Researcher: The target is a LexA repressor DNA-binding domain-containing protein from the Brucella/Ochrobactrum group.

Target sequence: MNTLTPKQKEALDFIKGYIAANGYGPSYDEIRVGLGFSSRTSGHRLVHSLVKRGAIEKPAGLARCYSFPKGRAA

Starting antibody Fv, numbered sequentially along each chain: VH: QVQLVQSGAEVKKPGASVKVSCKASGYTFTDDDMHWVRQAPGQGLEWMGRIDLEDGEAKYAPRLQDRVTMTRDTSTSTVYMELSSLRSEDTAVYYCARFITGYTSEGAGSDYWGQGTTVTVSS VL: DVVMTQSPLSLPVTLGQPASISCKSSQSLLFANLFTFLNWFQQRPGQSPRRLIYKASIRDSGVPDRFSGSGSGTDFTLKISRVEAEDVGVYYCMQSLEDPHTFGQGTRLEIK

The two are predicted to dock like this:
């Protein structure tokens, strides 16, 4: 919590909620829509910042796959 | 405290352009999009578009996209909306607005609106 | 474009009584099986608009609890449990799922 900005926390919560509701992770465009952004790059920016901050892991080449450092999938 | 302060009223002739500014103060200029909404006299609200303040990418209402341009200057925390080829039906109050939403159950959402800028288009 | 239809367009109400405003969208506003991109705004005479409700049912910070939003899919309701004099104004629903964002026509709430 304290290591994430409010927007980064909102993005993390969206990713977890999306997985819980759907059984797989959101695309970058779905993150963009879910967080209310206009720019097509916003989803990638948010995921990149969450990976950089250690809040998630995003496997290369695996669309819609996310893992969380405590070993929990949302 | 977040505050949005817009430029002053404008009187324009048909065919001219107008550029309205919206200066943000408080904190966090780039965290959310800026929206522009207008309201003709005695009428409802019309969404004009929004701009991502981080990279400058904008989306416009299709009815206006040929005539509207939104830009921002991160060094002055200011957003601009320019509407060209003005017509009498463009007479309205123009608002900038930010919408902050929370995902958590704590309900941390809020909105911020500029004071409005009256643009009058008359011959 | 998503069309938003409000009813009634004029709503006279007695002080202290409940009020209810309906909003219908031309398509579902549910996103990702998670939340619904429906917003309610209030505009008091001579003032800028103010958001009351986002995601169909979540009150913005500082909005009194006499305001509540409900509904899902395409049918939404704003309720005021006990109308106060300061509630006079025009109320708008707005969808924020798709660009362009679109408002309803507005409902003018008046004290009779």
């Amino acid at each position: 919590m304290n290591t994430l900005t409010p927007k980064q926390k909102e993005a993390l919560d969206f990713i977890k909620g999306y997985i819980a509701a759907n059984g797989y992770g959101p695309s970058y465009d779905e993150i963009r829509v879910g967080l209310g952004f206009s720019s097509r790059t916003s989803g990638h920016r948010l995921v990149h910042s969450l990976v950089k901050r250690g809040a998630i892991e995003k496997p290369a080449g695996l669309a819609r796959c996310y893992s969380f450092p405590k070993g929990r999938a949302a | 405290q977040v505050q949005l302060v817009q430029s002053g009223a404008e009187v324009k002739k048909p065919g001219a352009s107008v550029k309205v500014s919206c200066k943000a103060s408080g904190y966090t200029f780039t965290d959310d999009d800026m929206h522009w909404v207008r309201q003709a006299p005695g009428q409802g609200l019309e969404w004009m578009g929004r701009i991502d303040l981080e990279d400058g990418e904008a989306k416009y209402a299709p009815r206006l996209q040929d005539r509207v341009t939104m830009t921002r200057d991160t060094s002055t925390s200011t957003v601009y909306m320019e509407l060209s080829s003005l017509r009498s039906e463009d007479t309205a109050v123009y608002y900038c607005a930010r919408f902050i939403t929370g995902y958590t159950s704590e309900g941390a959402g809020s909105d911020y609106w500029g004071q409005g800028t009256t643009v009058t288009v008359s011959s | 474009d998503v069309v938003m239809t409000q009813s009634p367009l004029s709503l006279p109400v007695t002080l202290g009584q409940p009020a209810s405003i309906s909003c219908k969208s031309s398509q579902s506003l549910l996103f990702a099986n998670l939340f619904t991109f429906l917003n309610w705004f209030q505009q008091r005479p001579g003032q800028s608009p103010r958001r009351l409700i986002y995601k169909a049912s979540i009150r913005d910070s500082g909005v009194p609890d006499r305001f509540s939003g409900s509904g899902s899919g395409t049918d939404f309701t704003l309720k005021i449990s006990r109308v106060e004099a300061e509630d006079v104004g025009v109320y708008y629903c707005m969808q924020s799922l798709e660009d362009p964002h679109t408002f309803g026509q507005g409902t003018r709430l008046e004290i009779k």

Modeller: Every structure and outcome here is a computed prediction, and none comes from measurement.

Researcher: What does heavy-chain Asp55 to His do? In CDR-H2, the aspartate hydrogen-bonds to target Ser39 and Thr41 and forms a salt bridge with Arg45.

Modeller: It is predicted to impair binding, so the starting design remains our reference. The mutant has no reliable bound structure, but a mostly neutral histidine would probably lose the attraction to target Arg45.

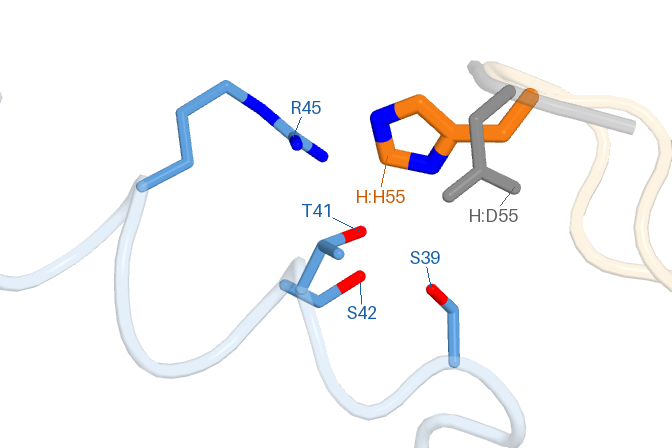
Heavy-chain Asp55 to His near target Ser39, Thr41 and Arg45, with the old side chain gray, the new one orange and target residues blue. Dashes in these pictures mark polar contacts in a single prediction; the text goes by what most predictions agree on, which may be fewer bonds.

Researcher: And light-chain Ser96 to Gly? This CDR-L3 serine has no consistent contact with the target.

Modeller: That is predicted to be damaging. The mutant's placement is uncertain, and no lost contact explains the result. Glycine might make the loop too flexible.

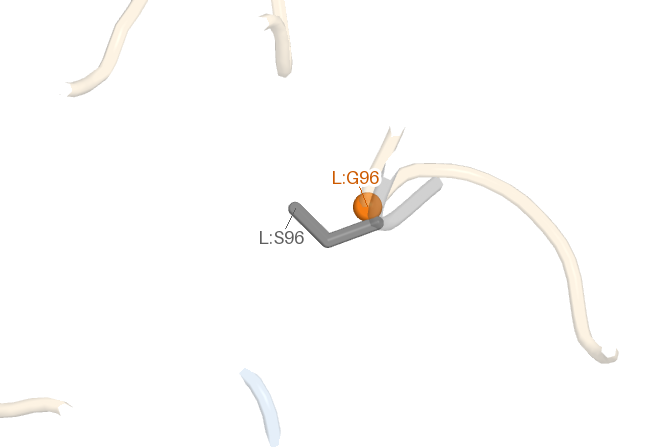
Light-chain Ser96 to Gly, with no target residue close enough to draw.

Researcher: What about heavy-chain Arg50 to Ser together with Thr104 to Asp? The CDR-H2 arginine hydrogen-bonds to the target's Gly36 backbone, rests against Ser38 and lies near the similarly charged Arg32. The CDR-H3 threonine grazes target Asp13.

Modeller: The pair is predicted to be tolerated, with no clear gain, so the reference stays. Ser50 hydrogen-bonds to target Ser38, while Asp104 sits near the negative target Asp13. Heavy-chain Asp52 and Lys59 lose their bonds to target Ser38. Relieving one repulsion while creating another may roughly balance out.

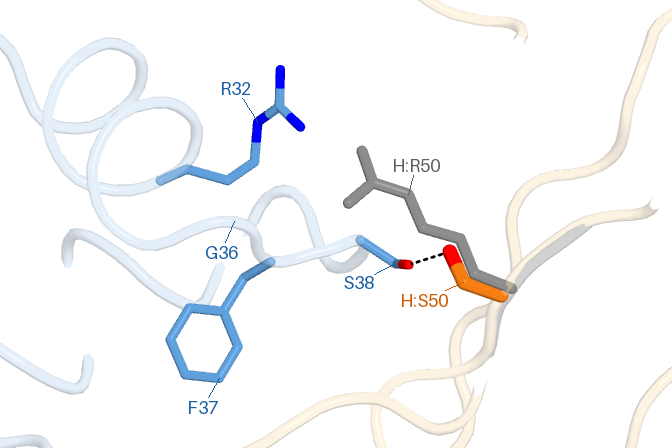
Heavy-chain Arg50 to Ser beside target Arg32, Gly36 and Ser38.

Researcher: How does heavy-chain Asp33 to Tyr fare? This CDR-H1 aspartate lies against target Phe37 and Ser38, hydrogen-bonding to the serine's backbone and side chain.

Modeller: It is predicted to impair binding severely. No dependable complex emerges. A small carboxylate seems well suited to target Ser38, whereas a bulky ring probably cannot reproduce that bonding geometry.

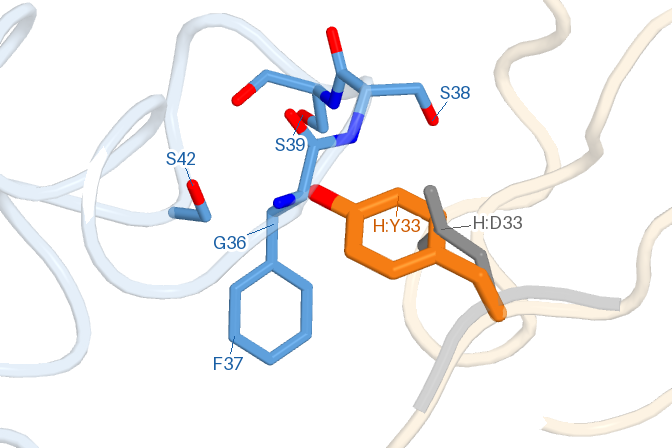
Heavy-chain Asp33 to Tyr, overlaid on the reference pose near target Phe37, Ser38 and Ser39.

Researcher: What happens with heavy-chain Tyr103 to Gly? Its CDR-H3 ring leans on target Glu10, Asp13 and Phe14.

Modeller: Predicted binding is about unchanged, and the reference keeps tyrosine. Glycine only brushes target Glu10, and heavy-chain Lys59 loses both its bond to target Ser38 and its proximity to Arg32. The ring apparently contributes little overall in this setting.

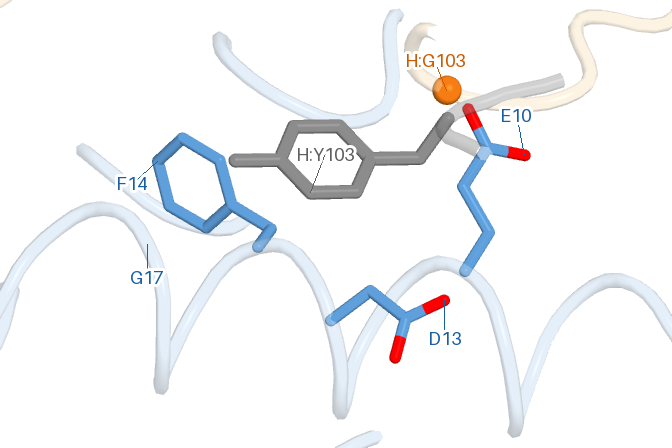
Heavy-chain Tyr103 to Gly opposite target Glu10, Asp13 and Phe14.

Researcher: Consider heavy-chain Glu106 to Arg in CDR-H3 with light-chain Thr36 to Asp in CDR-L1. Neither original residue touches the target consistently.

Modeller: Together they are predicted to improve binding, and this mutant becomes the reference. Neither new residue makes a lasting contact, while light-chain Asn33 loses its bond to target Asn22 and light-chain Leu34 loses contact with target Gly17. The contacts do not explain the gain, and neither mutation can be credited alone.

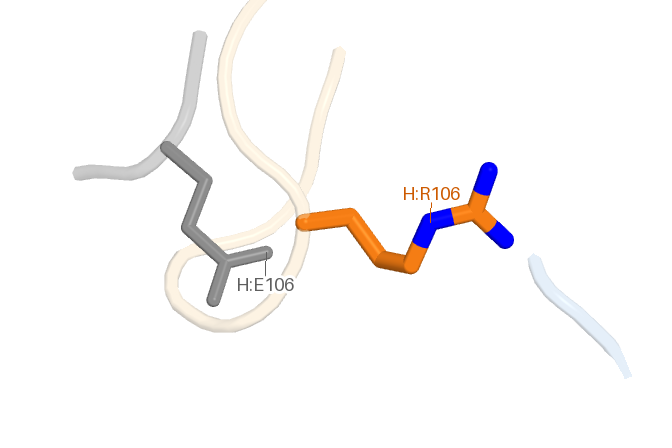
Heavy-chain Glu106 to Arg, with the old binder overlaid on the new pose and no target residue near enough to draw.

Researcher: What about light-chain Leu34 to Glu? This CDR-L1 leucine nestles against target Phe14 and Tyr18.

Modeller: That is predicted to be highly damaging, so leucine stays. The mutant cannot be placed reliably. Burying a charge against this aromatic patch would probably cost both hydration and hydrophobic contact.

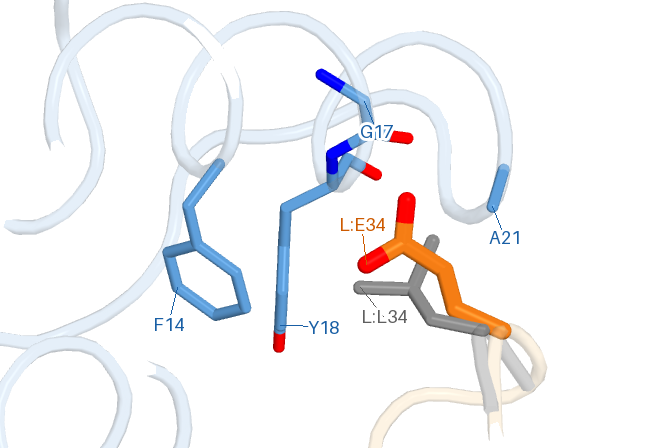
Light-chain Leu34 to Glu beside target Phe14, Gly17, Tyr18 and Ala21.

Researcher: How does heavy-chain Asp33 to Tyr behave in this reference, where the aspartate still hydrogen-bonds to target Ser38?

Modeller: A large loss of binding is again predicted, with no trustworthy bound arrangement. The mutations carried forward apparently do not make up for losing those bonds.

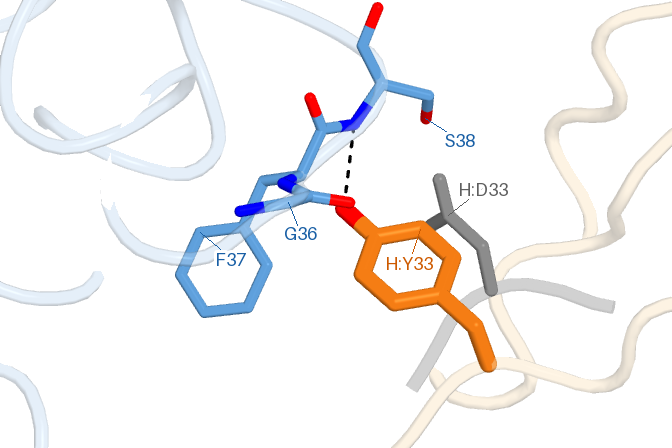
Heavy-chain Asp33 to Tyr near target Gly36, Phe37 and Ser38.

Researcher: And heavy-chain Asp31 to Leu with Asp33 to Phe? In CDR-H1, Asp31 lightly touches target Lys7 and Phe37, while Asp33 bonds to target Ser38.

Modeller: This combination is predicted to impair binding greatly and is not kept. Its position on the target is unresolved. Phenylalanine cannot supply the aspartate's hydrogen bonds, which would fit the tyrosine results, although Leu31 may also contribute.

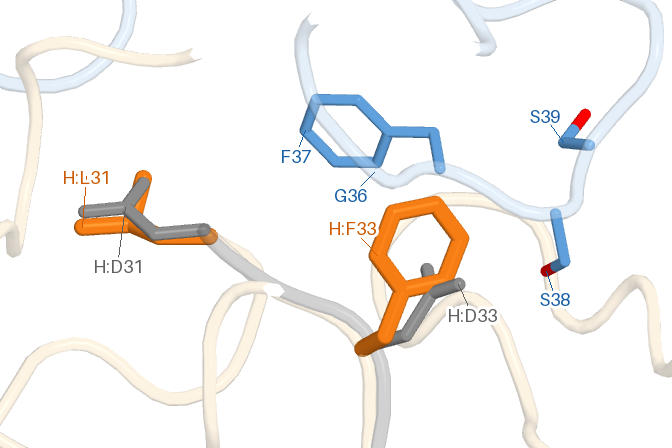
Heavy-chain Asp33 to Phe and Asp31 to Leu, overlaid on the reference pose near target Gly36 through Ser39.

Researcher: What does heavy-chain Arg50 to Leu do? The arginine still bonds to the target's Gly36 backbone and touches Ser38, close to Arg32.

Modeller: It is predicted to be severely damaging, and arginine stays. There is no reliable structure to inspect. Serine, tolerated in its double mutant, could still hydrogen-bond to this target loop. Leucine's side chain cannot, suggesting that polarity matters here more than removing the repulsion.

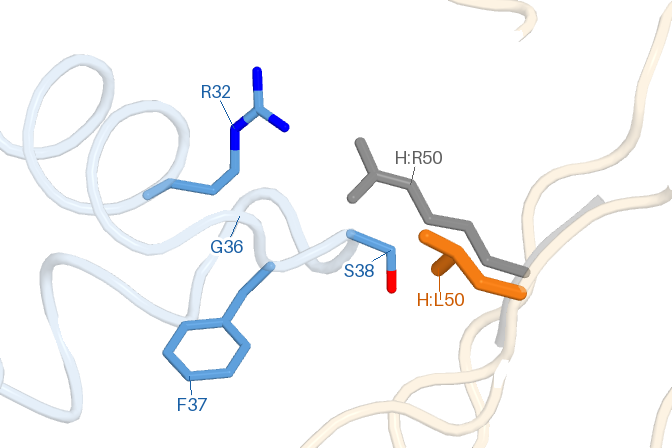
Heavy-chain Arg50 to Leu beside target Arg32, Gly36 and Ser38.

Researcher: What about heavy-chain Thr104 to Arg? In this reference, the threonine has no persistent target contact.

Modeller: The mutation is predicted to be advantageous and joins the reference. Arg104 lies against target Glu10 and forms a salt bridge with it, while heavy-chain Tyr103 loses contact with that glutamate. Heavy-chain Arg106 now touches target Pro6, and light-chain Asn33 regains its bond to target Asn22. A long, positive side chain probably suits this acidic stretch of helix.

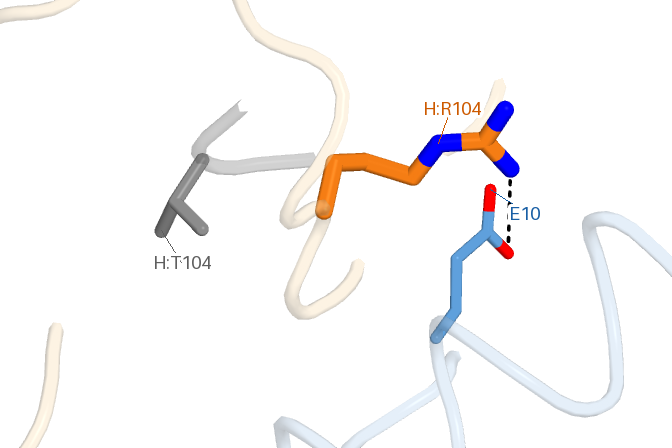
Heavy-chain Thr104 to Arg near target Glu10, with the old binder overlaid on the new pose.

Researcher: How about heavy-chain Asp55 to Asn? Here the aspartate hydrogen-bonds to target Ser39 and pairs with Arg45.

Modeller: It is predicted to impair binding, so the reference stands. Asparagine keeps the Ser39 bond but loses the salt bridge, and the backbone of heavy-chain Asp52 no longer bonds to target Ser38. With size nearly unchanged, the missing charge is the likely cause, as with histidine.

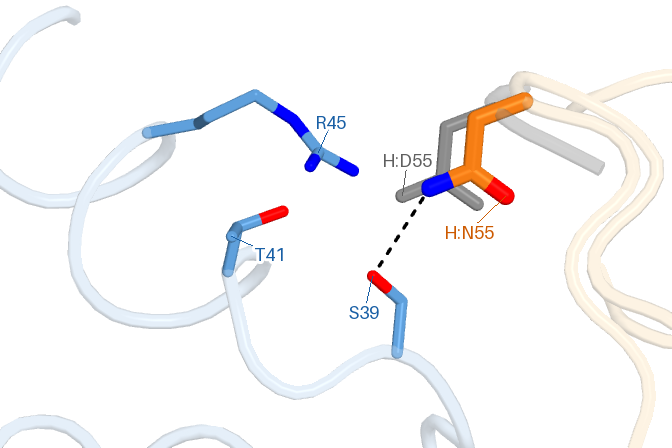
Heavy-chain Asp55 to Asn near target Ser39, Thr41 and Arg45.

Researcher: And heavy-chain Lys59 to Ser? This CDR-H2 lysine bonds to the target's Ser38 backbone and sits near its positive Arg32.

Modeller: That mutation is predicted to be damaging and is dropped. Serine makes only glancing contact with target Ser38, probably being too short to bond there. In this reference, lysine's reach seems to outweigh the nearby like charge.

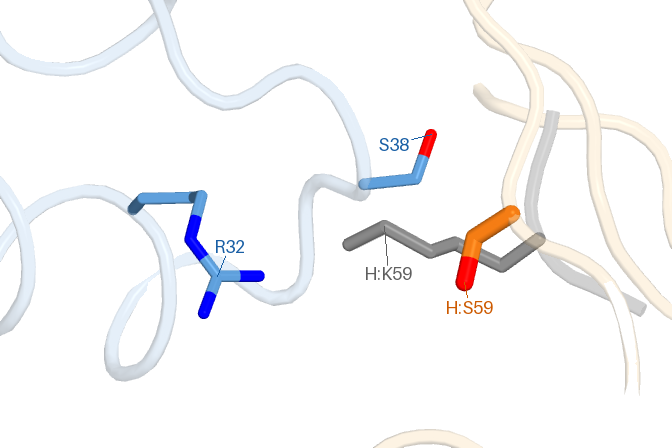
Heavy-chain Lys59 to Ser beside target Arg32 and Ser38.

Researcher: What follows from light-chain Phe35 to Leu? This CDR-L1 ring currently rests on target Gly34.

Modeller: It is predicted to improve binding, giving a new reference. Leucine only skims Gly34. The backbone of heavy-chain Asp31 gains a bond to target Lys7, heavy-chain Glu57 settles against target Arg40, and light-chain Leu34 recovers contact with target Gly17. Light-chain Phe37 loses contact with target Val33. The smaller side chain may let the wider interface seat better.

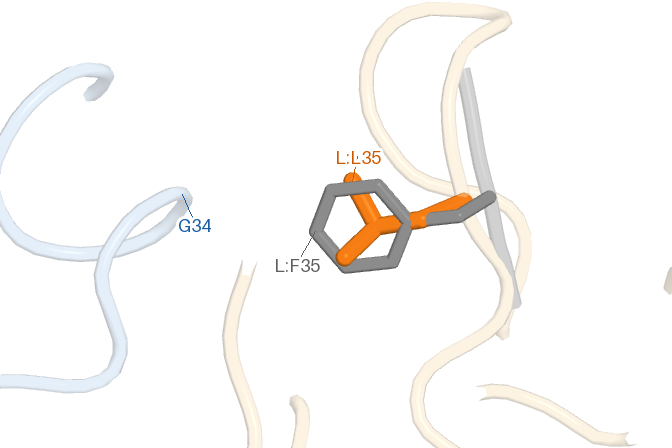
Light-chain Phe35 to Leu next to target Gly34.

Researcher: Consider heavy-chain Glu57 to Tyr with Arg104 to Phe. The CDR-H2 glutamate hydrogen-bonds to target Ser39 and the Arg40 backbone, and pairs with Arg40's charge. Arg104 now forms a salt bridge with target Glu10, bonds to the target's Leu35 backbone and touches its Phe37.

Modeller: The pair is predicted to be highly damaging, and neither is kept. Tyr57 lies against target Ser38 and Ser39, and Phe104 against target Glu10, Asp13 and Phe14. The original residues' salt bridges and hydrogen bonds are gone. Ring contacts probably compensate poorly, though the loss cannot be divided between the mutations.

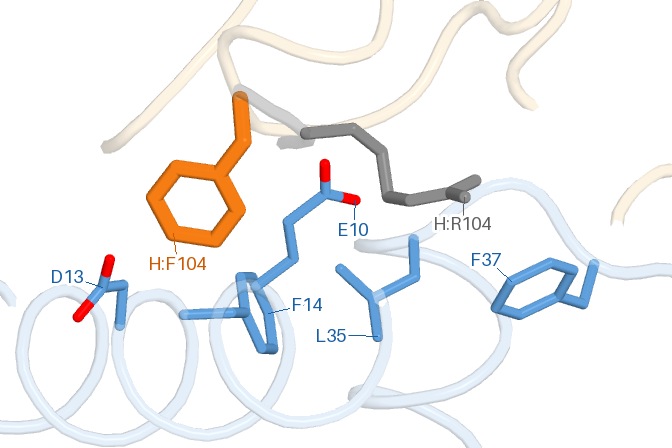
Heavy-chain Arg104 to Phe among target Glu10, Asp13, Phe14, Leu35 and Phe37.

Researcher: What does heavy-chain Asp33 to Tyr do in the present reference? The aspartate retains its bonds to target Ser38.

Modeller: Once more, it is predicted to impair binding severely. No convincing placement emerges, and the repeated result suggests a local need for aspartate that survives changes in other loops.

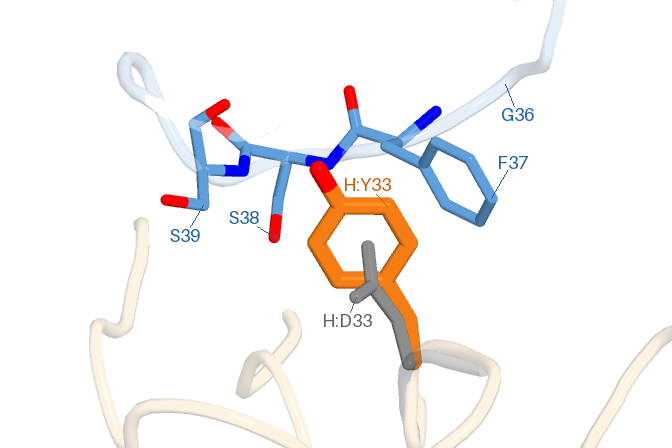
Heavy-chain Asp33 to Tyr, overlaid on the reference pose beside target Gly36 through Ser39.

Researcher: What about heavy-chain Tyr103 to Phe with Arg106 to Phe? Tyr103 touches target Asp13 and Phe14 and shares a backbone hydrogen bond with Gly34. Arg106 now lies against target Pro6 and Glu10, engaging the glutamate through a salt bridge and its own backbone.

Modeller: Predicted binding falls sharply, so the reference is unchanged. Phe103 preserves the tyrosine's contacts and adds target Leu35. Phe106 touches target Lys9 instead of Pro6 and Glu10, and heavy-chain Asp31 loses its bond to target Lys7. Losing the arginine's hold on Glu10 is a plausible cause, but this pair does not isolate it.

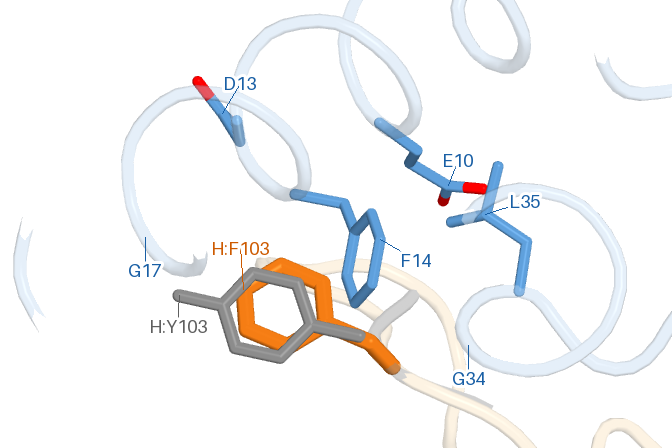
Heavy-chain Tyr103 to Phe near target Asp13, Phe14, Gly34 and Leu35.

Researcher: And heavy-chain Arg104 to Trp alone, replacing the residue that engages target Glu10, Leu35 and Phe37?

Modeller: It is predicted to be severely damaging, so arginine stays. Tryptophan lies against target Asp13 and Phe14 instead. Heavy-chain Ser105 loses its bonds to target Glu10, and heavy-chain Arg106 loses contact with target Pro6. Arg104 probably both supplies a matching charge and helps position its neighbours.

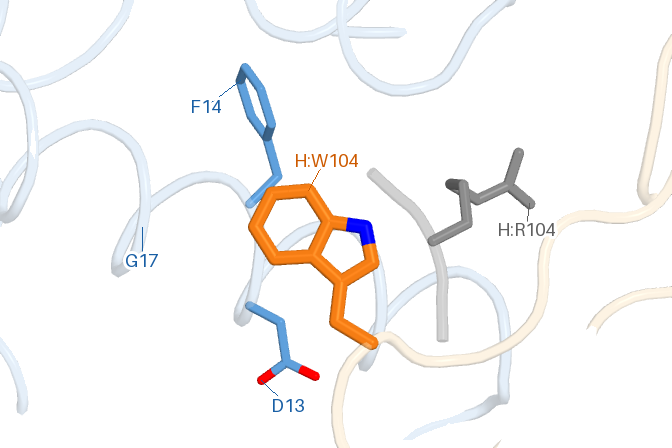
Heavy-chain Arg104 to Trp near target Asp13, Phe14 and Gly17, with the old binder overlaid on the new pose.

Researcher: Which design ranks highest overall?

Modeller: The one carrying heavy-chain Thr104 to Arg and Glu106 to Arg, with light-chain Phe35 to Leu and Thr36 to Asp. It is predicted to bind far better than the start, with a confidently modelled interface.

Its sequence: VH: QVQLVQSGAEVKKPGASVKVSCKASGYTFTDDDMHWVRQAPGQGLEWMGRIDLEDGEAKYAPRLQDRVTMTRDTSTSTVYMELSSLRSEDTAVYYCARFITGYRSRGAGSDYWGQGTTVTVSS VL: DVVMTQSPLSLPVTLGQPASISCKSSQSLLFANLLDFLNWFQQRPGQSPRRLIYKASIRDSGVPDRFSGSGSGTDFTLKISRVEAEDVGVYYCMQSLEDPHTFGQGTRLEIK

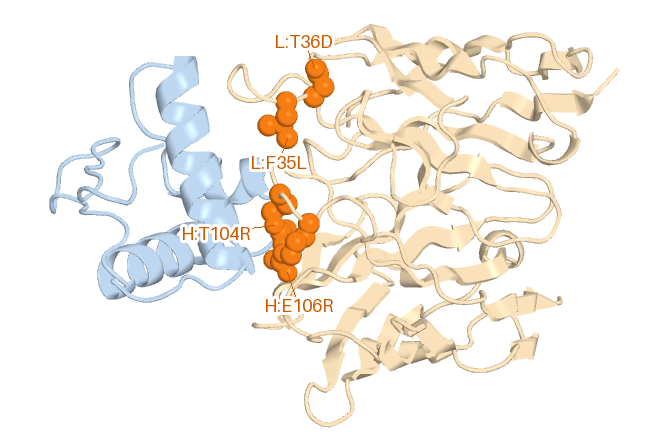
The whole final complex, with the target pale blue, the binder pale orange and side chains that differ from the start as orange spheres.

Researcher: What does this target want from a binder?

Modeller: Around the target's Gly36 to Ser38 loop, the predictions favor hydrogen-bonding heavy-chain side chains: aspartate at 33, a polar residue such as arginine at 50, and lysine at 59. They favor negative charge at heavy-chain 55, facing target Arg45, and probably at 57, facing target Arg40.

At target Glu10, they favor arginine at heavy-chain 104 and, on evidence from paired mutations only, at 106. The target's Phe14 and Tyr18 patch suits hydrophobic leucine at light-chain 34, with leucine preferred over phenylalanine at light-chain 35.

The predictions argue against aromatic rings at heavy-chain 33 or 104, leucine at heavy-chain 50, an acid at light-chain 34 and glycine at light-chain 96. Across this interface, they favor keeping salt bridges and hydrogen bonds over exchanging them for nonpolar bulk.